A single phenylalanine stands out on this target's surface: it is the only aromatic side chain in a patch otherwise made of aliphatic, polar and charged residues. The target is an HTH (helix-turn-helix) domain-containing protein from Bacillaceae, and the binder is a nanobody. Everything told here, structures and outcomes alike, is computed; none of it has been measured in an assay.

Target sequence: MKTLTERERSILFLLRRGKTYQTGKSIAILMGVSPRTIRNDVKALNRVLRNYGAEIVSKRGMGSLALH

Starting nanobody: QVQLQESGGGLVQAGGSLRLSCAASGTTFSIAMAGWYRQAPGKEREFVATIFANGFTRYADSVKGRFTISRDNAKNTVYLQMNSLKPEDTAVYYCAVLFFDGLGTPYWGQGTQVTVSS

Folding the sequences together gives this model.
Amino acid sequence: MKTLTERERSILFLLRRGKTYQTGKSIAILMGVSPRTIRNDVKALNRVLRNYGAEIVSKRGMGSLALH
Amino acid sequence: QVQLQESGGGLVQAGGSLRLSCAASGTTFSIAMAGWYRQAPGKEREFVATIFANGFTRYADSVKGRFTISRDNAKNTVYLQMNSLKPEDTAVYYCAVLFFDGLGTPYWGQGTQVTVSS
């Protein structure tokens, strides 16, 4: 993911490896950033992911990775 | 049931070092993300450092260059090496852990006191 920040790549790594949904709020808390920052990261990830037929979908918050 | 046990706190003179540990037990899930947070009396809890399962780390500006977060996957344990300690680092330090295959909420430890005297 050469167009992604290190933070964005790390979030994607988390979501790909998880077997249950992870809320964006929890990620924001642990990262010490605002929920808005995580929402923006997810938007940037989705712009890249759609080139590969994938998207991060939101479930009561900030999302998890869903493969199509 | 999942339990997090912090250890390694104590009293240390300014300029000294401490190493905090946060050991996870009661689960077979791997740590996806972990962090250290601190709360001084009368203040809100503040972010100190976080580590992702892929090794990426992030630090609060106030601790960059002095503190290092790390992990030992075999022991399901997260560490915080604190060097060049200052009196303003005095706080209760909490670890928080987000596991793979969890409910998406972090688990929190009970905290360990760090006191830095001048």

That phenylalanine is the target's Phe13. In the starting model it meets the binder's Ala53 and Asn54, both in CDR2. Nearby, the binder's Phe52 packs on the target's Ser10, Leu14 and Met31, while its Phe56 lies against Glu6, Arg7 and Ser10. CDR1 and CDR3 cover more of the greasy surface around Leu14, Ile27 and Leu30. Each design below is compared with the parent, meaning the best design so far.

## Position 32, alanine to tyrosine

Binder residue 32 sits in CDR1, at the edge of the target's Leu14. What happens when its small side chain becomes a large aromatic one, p.Ala32Tyr?

The design is predicted to bind far more weakly, so the parent stays. Alanine only grazes Leu14, and with tyrosine the model offers no placement clear enough to read. The likely problem is size: there may be little room here for a bulky ring.

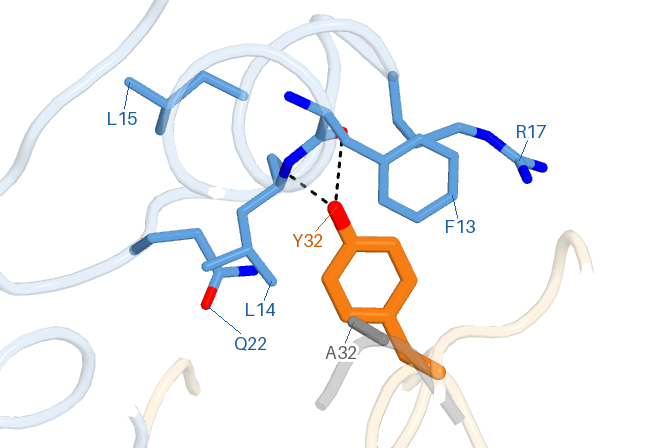
Close-up of p.Ala32Tyr, with the old side chain in gray, the new one in orange and the target's Phe13, Leu14, Leu15, Arg17 and Gln22 in blue. In every panel, a dashed line is a polar contact in that particular model; only those that persist from model to model count as bonds in the text.

## Positions 33, 56 and 58 together

Can CDR1 and CDR2 take three more polar side chains at once, p.Met33Tyr/Phe56His/Arg58Ser?

Together the edits are expected to hurt badly, and the parent is kept. In it, Met33 packs on the target's Leu14, Ile27 and Leu30, Phe56 packs on Glu6, Arg7 and Ser10, and the side chain of Arg58 hydrogen-bonds to the backbone of Met31. The new interface cannot be modelled with confidence. All three contacts are at stake, and this design cannot say which loss matters most.

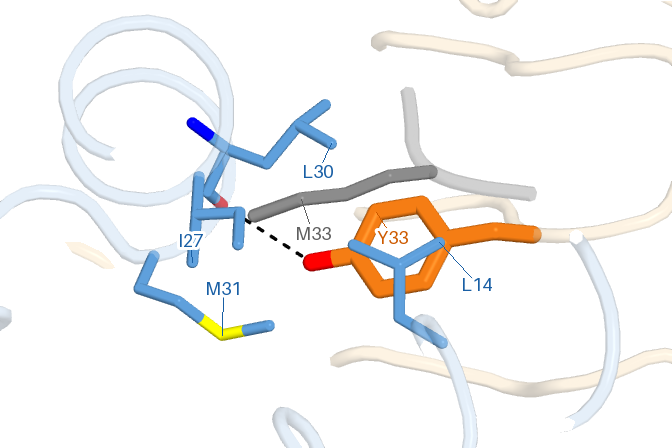
Close-up of p.Met33Tyr, with the target's Leu14, Ile27, Leu30 and Met31.

## Position 32, alanine to valine

Valine is far smaller than tyrosine. Does p.Ala32Val fit beside the target's Leu14?

It is predicted to diminish binding severely, and the parent remains. Valine is as greasy as its neighbor Leu14, yet no dependable pose emerges. Since valine adds only a little bulk to alanine, tight space is a reasonable inference, though the contacts cannot prove it.

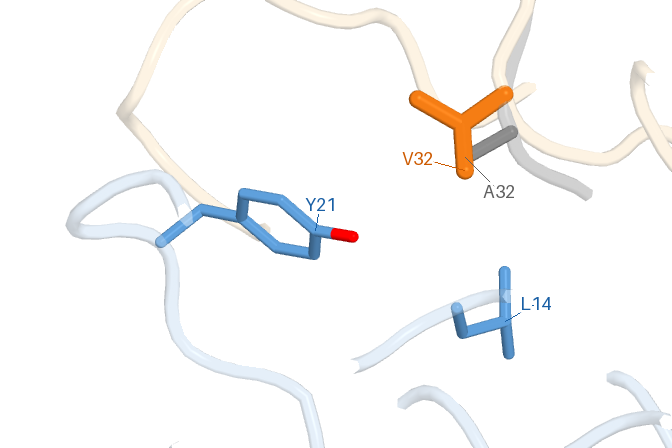
Close-up of p.Ala32Val, with the target's Leu14 and Tyr21.

## Position 33, methionine to isoleucine

Met33 in CDR1 touches the target's Leu14, Ile27 and Leu30. Would a branched side chain, p.Met33Ile, serve as well?

Binding is predicted to stay about level, so the edit is not carried forward. Isoleucine keeps Ile27 and Leu30 but lets go of Leu14, which the binder's Phe52 also stops touching. Both side chains are nonpolar, which probably explains why so little changes.

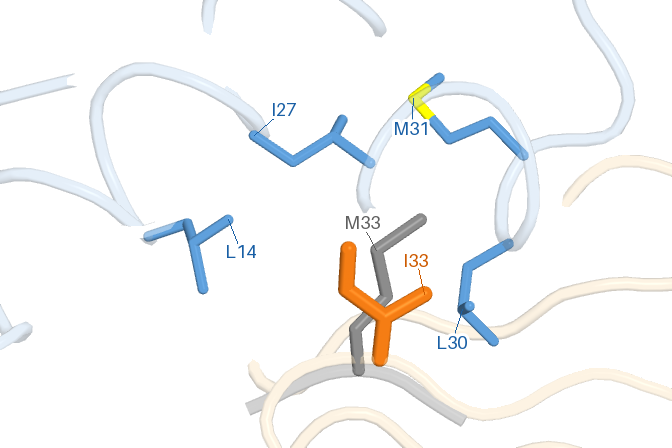
Close-up of p.Met33Ile, with the target's Leu14, Ile27, Leu30 and Met31.

## Position 32, alanine to glycine

What if residue 32 loses its side chain altogether, p.Ala32Gly?

This design is predicted to bind more tightly, and it becomes the new parent. Residue 32 still only brushes Leu14, so the difference shows up elsewhere. In CDR3, the binder's Ala96 now packs on the target's Leu30, and Leu98 on Ile27 and Leu30; in exchange, Met33 and Phe52 lose Leu14. A smaller residue may let the neighboring loops settle closer, but that is an inference.

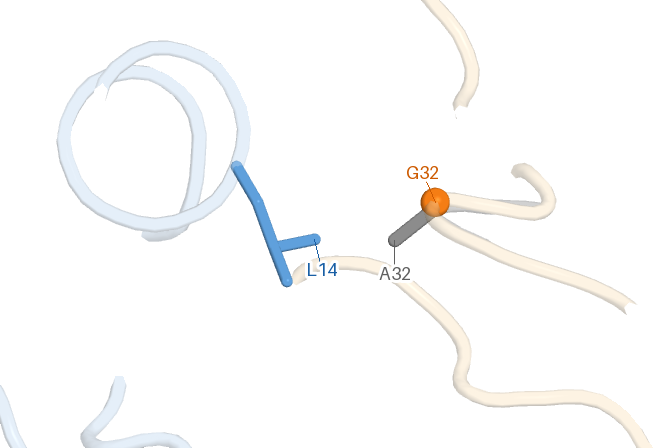
Close-up of p.Ala32Gly, with the target's Leu14.

## Position 99, phenylalanine to tyrosine

Phe99 in CDR3 meets the target through its backbone, which hydrogen-bonds to Gln22. Does adding a hydroxyl to its ring, p.Phe99Tyr, matter?

Hardly: predicted binding is about the same, and the parent stays. The backbone hydrogen bond to Gln22 survives, and the only listed loss is Met33's packing on the target's Met31. With the side chain making no listed contact of its own, a small effect is unsurprising.

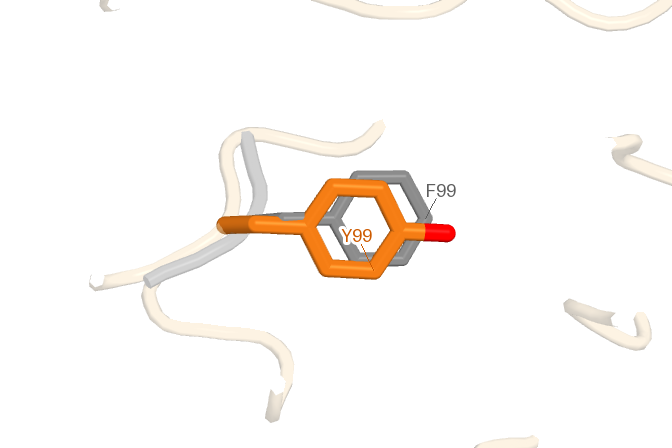
Close-up of p.Phe99Tyr, with no target residue close enough to be drawn.

## Position 52, phenylalanine to glutamate

In the parent, Phe52 of CDR2 packs on the target's Ser10, Ile11 and Met31. What does a negative charge do there, in p.Phe52Glu?

The edit is expected to hurt binding greatly, and it is dropped. No trustworthy arrangement is found for the glutamate. A charged side chain is a poor match for Ile11 and Met31, which offer it only greasy surface.

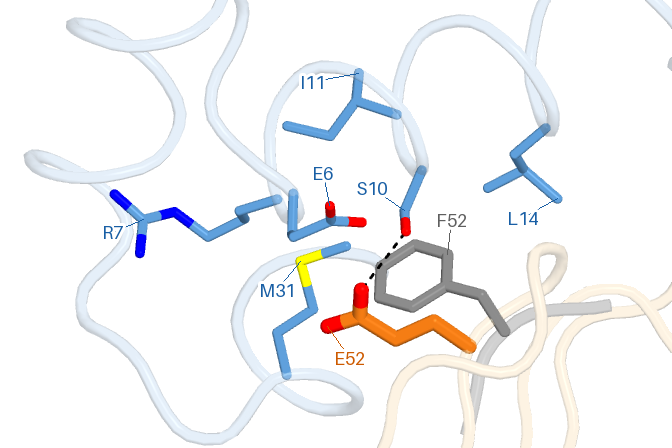
Close-up of p.Phe52Glu, with the target's Glu6, Arg7, Ser10, Ile11, Leu14 and Met31.

## Position 54, asparagine to leucine

Asn54 in CDR2 hydrogen-bonds to the target's Ser10 and packs on Ser10 and Phe13. Is it worth giving up that polar contact for p.Asn54Leu?

The trade is predicted to boost binding, and this design becomes the parent. Leucine keeps Phe13 and drops Ser10 entirely. Other contacts go too: the binder's Phe56 leaves Ser10, Leu98 leaves Ile27 and Leu30, and Arg58 comes near the like-charged Arg7. The gain therefore comes despite a shorter contact list; a nonpolar side chain against Phe13 is a plausible reason.

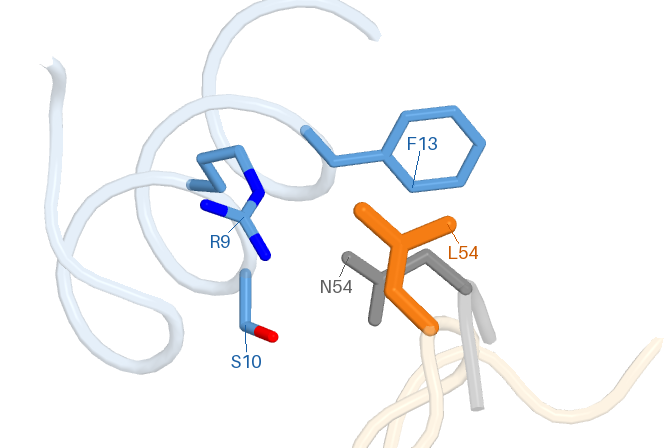
Close-up of p.Asn54Leu, with the target's Arg9, Ser10 and Phe13.

## Positions 50, 54 and 100 together

How does the interface respond to p.Thr50Phe/Leu54Ser/Phe100Tyr, two edits in CDR2 and one in CDR3?

The combination is predicted to bind far more weakly, so the parent is retained. Phe50 still packs on the target's Met31, but the side-chain hydrogen bond from Thr50 to the backbone of Leu30 is gone. Ser54 regains a hydrogen bond to Ser10 and still touches Phe13. Tyr100 holds Leu14 and Arg17 but loses Phe13, and Arg58 loses its bond to the backbone of Met31. The lost hydrogen bonds may contribute, but the edits cannot be judged separately.

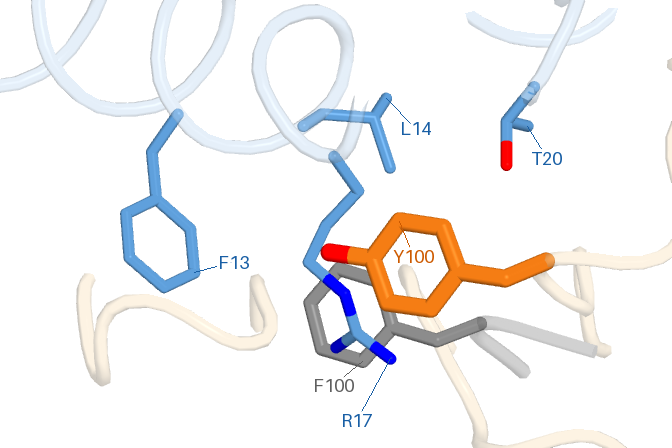
Close-up of p.Phe100Tyr, with the target's Phe13, Leu14, Arg17 and Thr20.

## Positions 32, 56 and 101 together

What comes of p.Gly32Ala/Phe56Tyr/Asp101Asn, which restores the original alanine in CDR1, adds a hydroxyl in CDR2 and removes a charge in CDR3?

As a set, the edits are expected to help, and all three are carried forward. Yet the contacts barely differ. Ala32 grazes Leu14 as glycine did, Tyr56 packs on the target's Glu6 and Arg7 just as Phe56 did, and residue 101 has no steady contact either way. The contacts do not explain the gain, and no single edit can claim it.

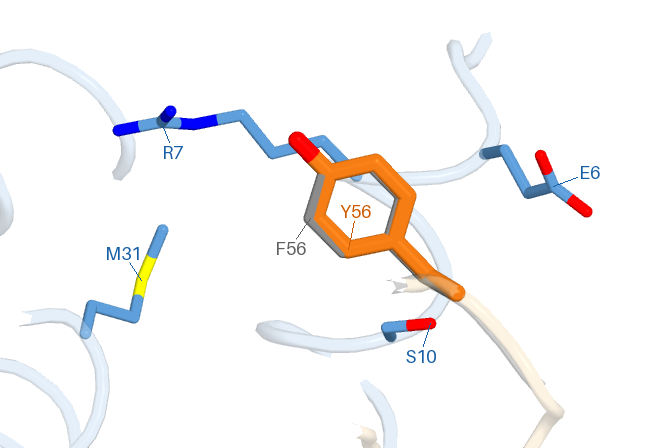
Close-up of p.Phe56Tyr, with the target's Glu6, Arg7, Ser10 and Met31.

## Positions 52, 56 and 104 together

Can two CDR2 aromatics become small polar residues while a CDR3 glycine gains a side chain, p.Phe52Thr/Tyr56Asn/Gly104Gln?

This is predicted to diminish binding drastically, and the parent stands. There, Phe52 packs on the target's Ser10, Ile11, Leu14, Ile27 and Met31, Tyr56 on Glu6 and Arg7, and the backbone of Gly104 hydrogen-bonds to Ser26. The variant's own contacts cannot be read reliably. Losing aromatic surface probably costs something, but the share of each edit is unknown.

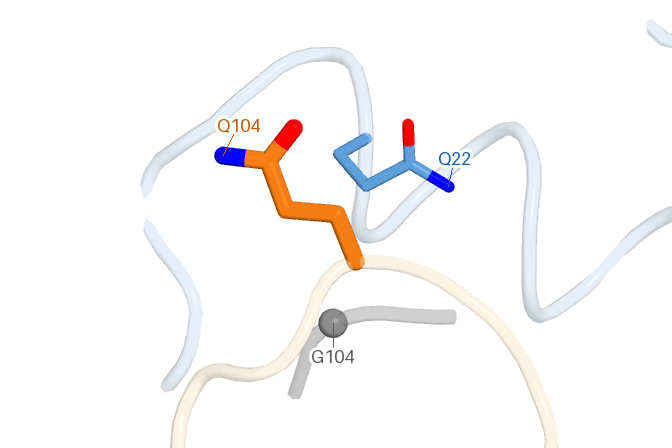
Close-up of p.Gly104Gln, laid onto the earlier design's pose, with the target's Gln22.

## Position 53, alanine to tyrosine

Ala53 in CDR2 packs on the target's Phe13. Would a larger aromatic partner, p.Ala53Tyr, do more?

It is predicted to bind more weakly, and the parent is kept. Tyrosine holds on to Phe13 and adds a hydrogen bond to Arg17, and the binder's Ala96 gains Leu30. Against that, Phe52 loses Ile27, and Leu103 loses both Leu14 and Arg17. The added bulk may be disturbing its neighbors, so that new local contacts do not pay for those lost.

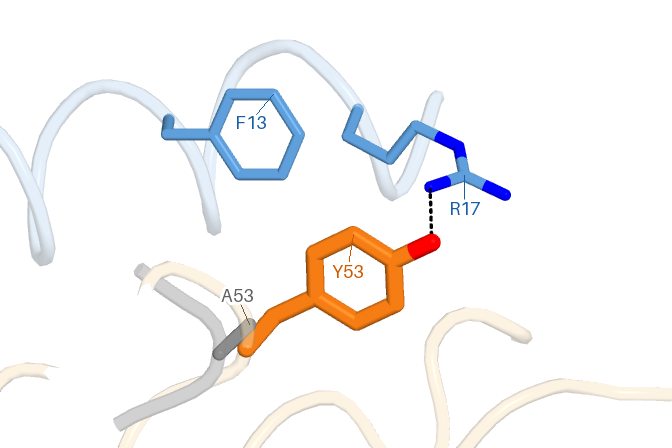
Close-up of p.Ala53Tyr, with the target's Phe13 and Arg17.

## Position 53, alanine to leucine

Is a mid-sized greasy side chain, p.Ala53Leu, a better companion for Phe13?

The edit is expected to hurt binding severely, and it goes no further. No convincing pose shows where the leucine lands. Bulk is again a possible cause, although size alone does not explain why leucine fares worse than the larger tyrosine.

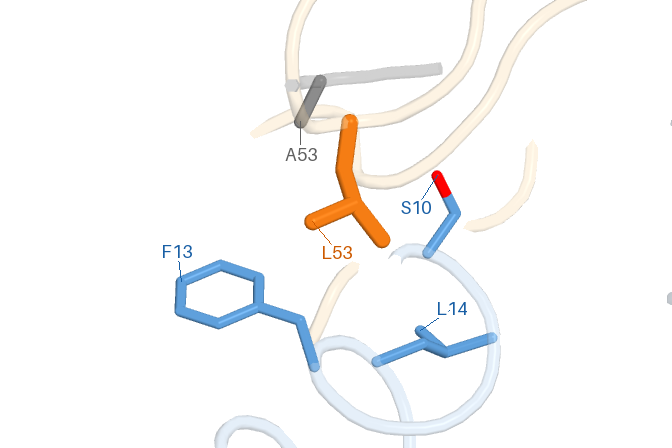
Close-up of p.Ala53Leu, with the target's Ser10, Phe13 and Leu14.

## Position 52, phenylalanine to tryptophan

Phe52 reaches the target's Ser10, Ile11, Leu14, Ile27 and Met31. Can the bigger ring system of p.Phe52Trp cover them too?

Predicted binding falls far below the parent's, so phenylalanine stays. Tryptophan is aromatic and largely nonpolar, yet the model cannot settle it with confidence. Its extra size is the likeliest objection.

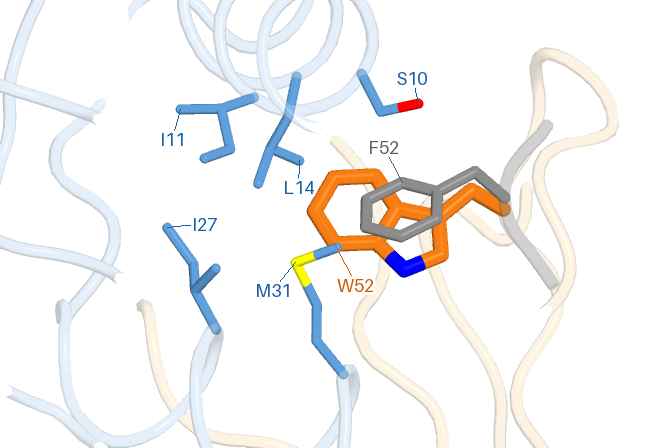
Close-up of p.Phe52Trp, with the target's Ser10, Ile11, Leu14, Ile27 and Met31.

## Positions 58, 103 and 104 together

What if CDR2 loses a positive charge while CDR3 takes on a large ring and a rigid proline, p.Arg58Gln/Leu103Trp/Gly104Pro?

The design is predicted to bind far more weakly, and the parent remains. In the parent, the side chain of Arg58 hydrogen-bonds to the backbone of Met31, though it sits near the like-charged Arg7. Leu103 packs on the target's Leu14, Arg17, Gly18 and Thr23, with a backbone hydrogen bond to Thr23, and the backbone of Gly104 bonds to Ser26. None of these can be confirmed in the variant, and the blame cannot be divided.

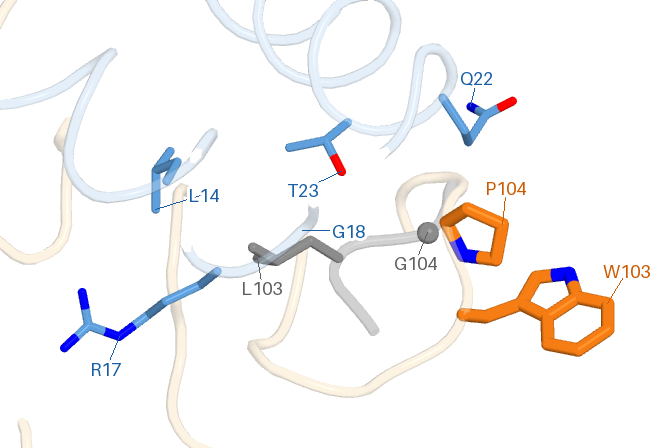
Close-up of p.Leu103Trp/Gly104Pro, laid onto the earlier design's pose, with the target's Leu14, Arg17, Gly18, Gln22 and Thr23.

## Position 99, phenylalanine to leucine

In the current parent, Phe99 has no steady contact with the target. Does it matter, then, if its ring is removed in p.Phe99Leu?

It does: the edit is predicted to diminish binding, and the parent is unchanged. Leu99 makes no steady contact either, but other binder residues lose theirs: Phe52 leaves Ile27, Leu98 leaves Ser26 and Leu103 leaves Leu14. The aromatic ring may help hold CDR3 in shape, an indirect role that tyrosine could also fill.

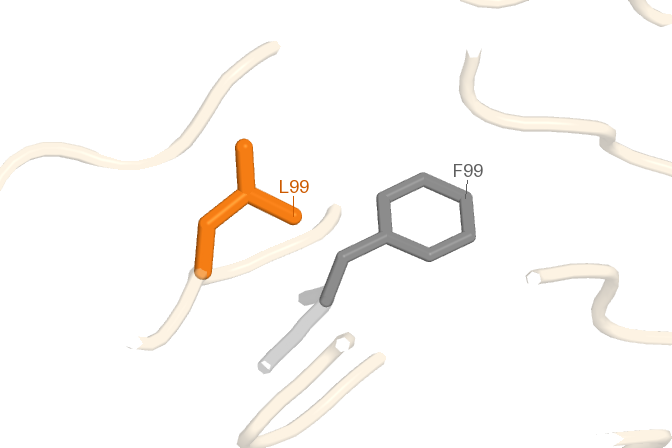
Close-up of p.Phe99Leu, with no target residue close enough to be drawn.

## The best design and what this target wants

The best design is the one carrying p.Asn54Leu/Phe56Tyr/Asp101Asn relative to the start; residue 32 is alanine once more. It is predicted to bind far more tightly than the starting nanobody, with moderate confidence in its modelled interface.

Final nanobody: QVQLQESGGGLVQAGGSLRLSCAASGTTFSIAMAGWYRQAPGKEREFVATIFALGYTRYADSVKGRFTISRDNAKNTVYLQMNSLKPEDTAVYYCAVLFFNGLGTPYWGQGTQVTVSS

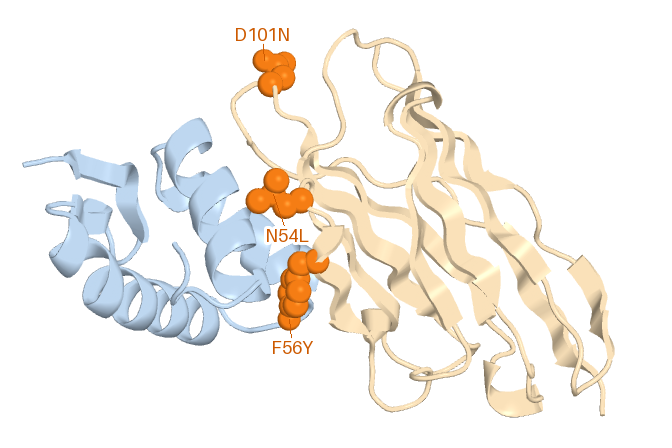
The whole final complex, with the target in pale blue, the binder in pale orange and the side chains that differ from the start as orange spheres.

The predictions favor a greasy core with close-fitting edges. At its center is the binder's Phe52, against the target's Ser10, Ile11, Leu14, Ile27 and Met31. Keep phenylalanine there: glutamate and tryptophan each fail alone, and threonine fails in company. Position 33 wants a nonpolar side chain for Ile27 and Leu30, and methionine and isoleucine serve about equally.

Facing Phe13, the predictions favor leucine at position 54 over asparagine, but small alanine at 53. Position 32 should also stay small, as alanine or glycine; valine and tyrosine are both predicted to be costly. At 99 an aromatic ring looks useful even without steady contact.

Other lessons are less certain because edits came together. Tyrosine at 56, against Glu6 and Arg7, belongs to a successful set, while histidine and asparagine there appear only in failing ones. It also seems prudent to keep Thr50 and Arg58, whose side chains hydrogen-bond to the backbones of Leu30 and Met31, and to leave Phe100, Leu103 and Gly104 alone in CDR3. Above all, avoid charge in the greasy center and extra bulk where the fit is already close, and don't judge a design by its number of contacts alone.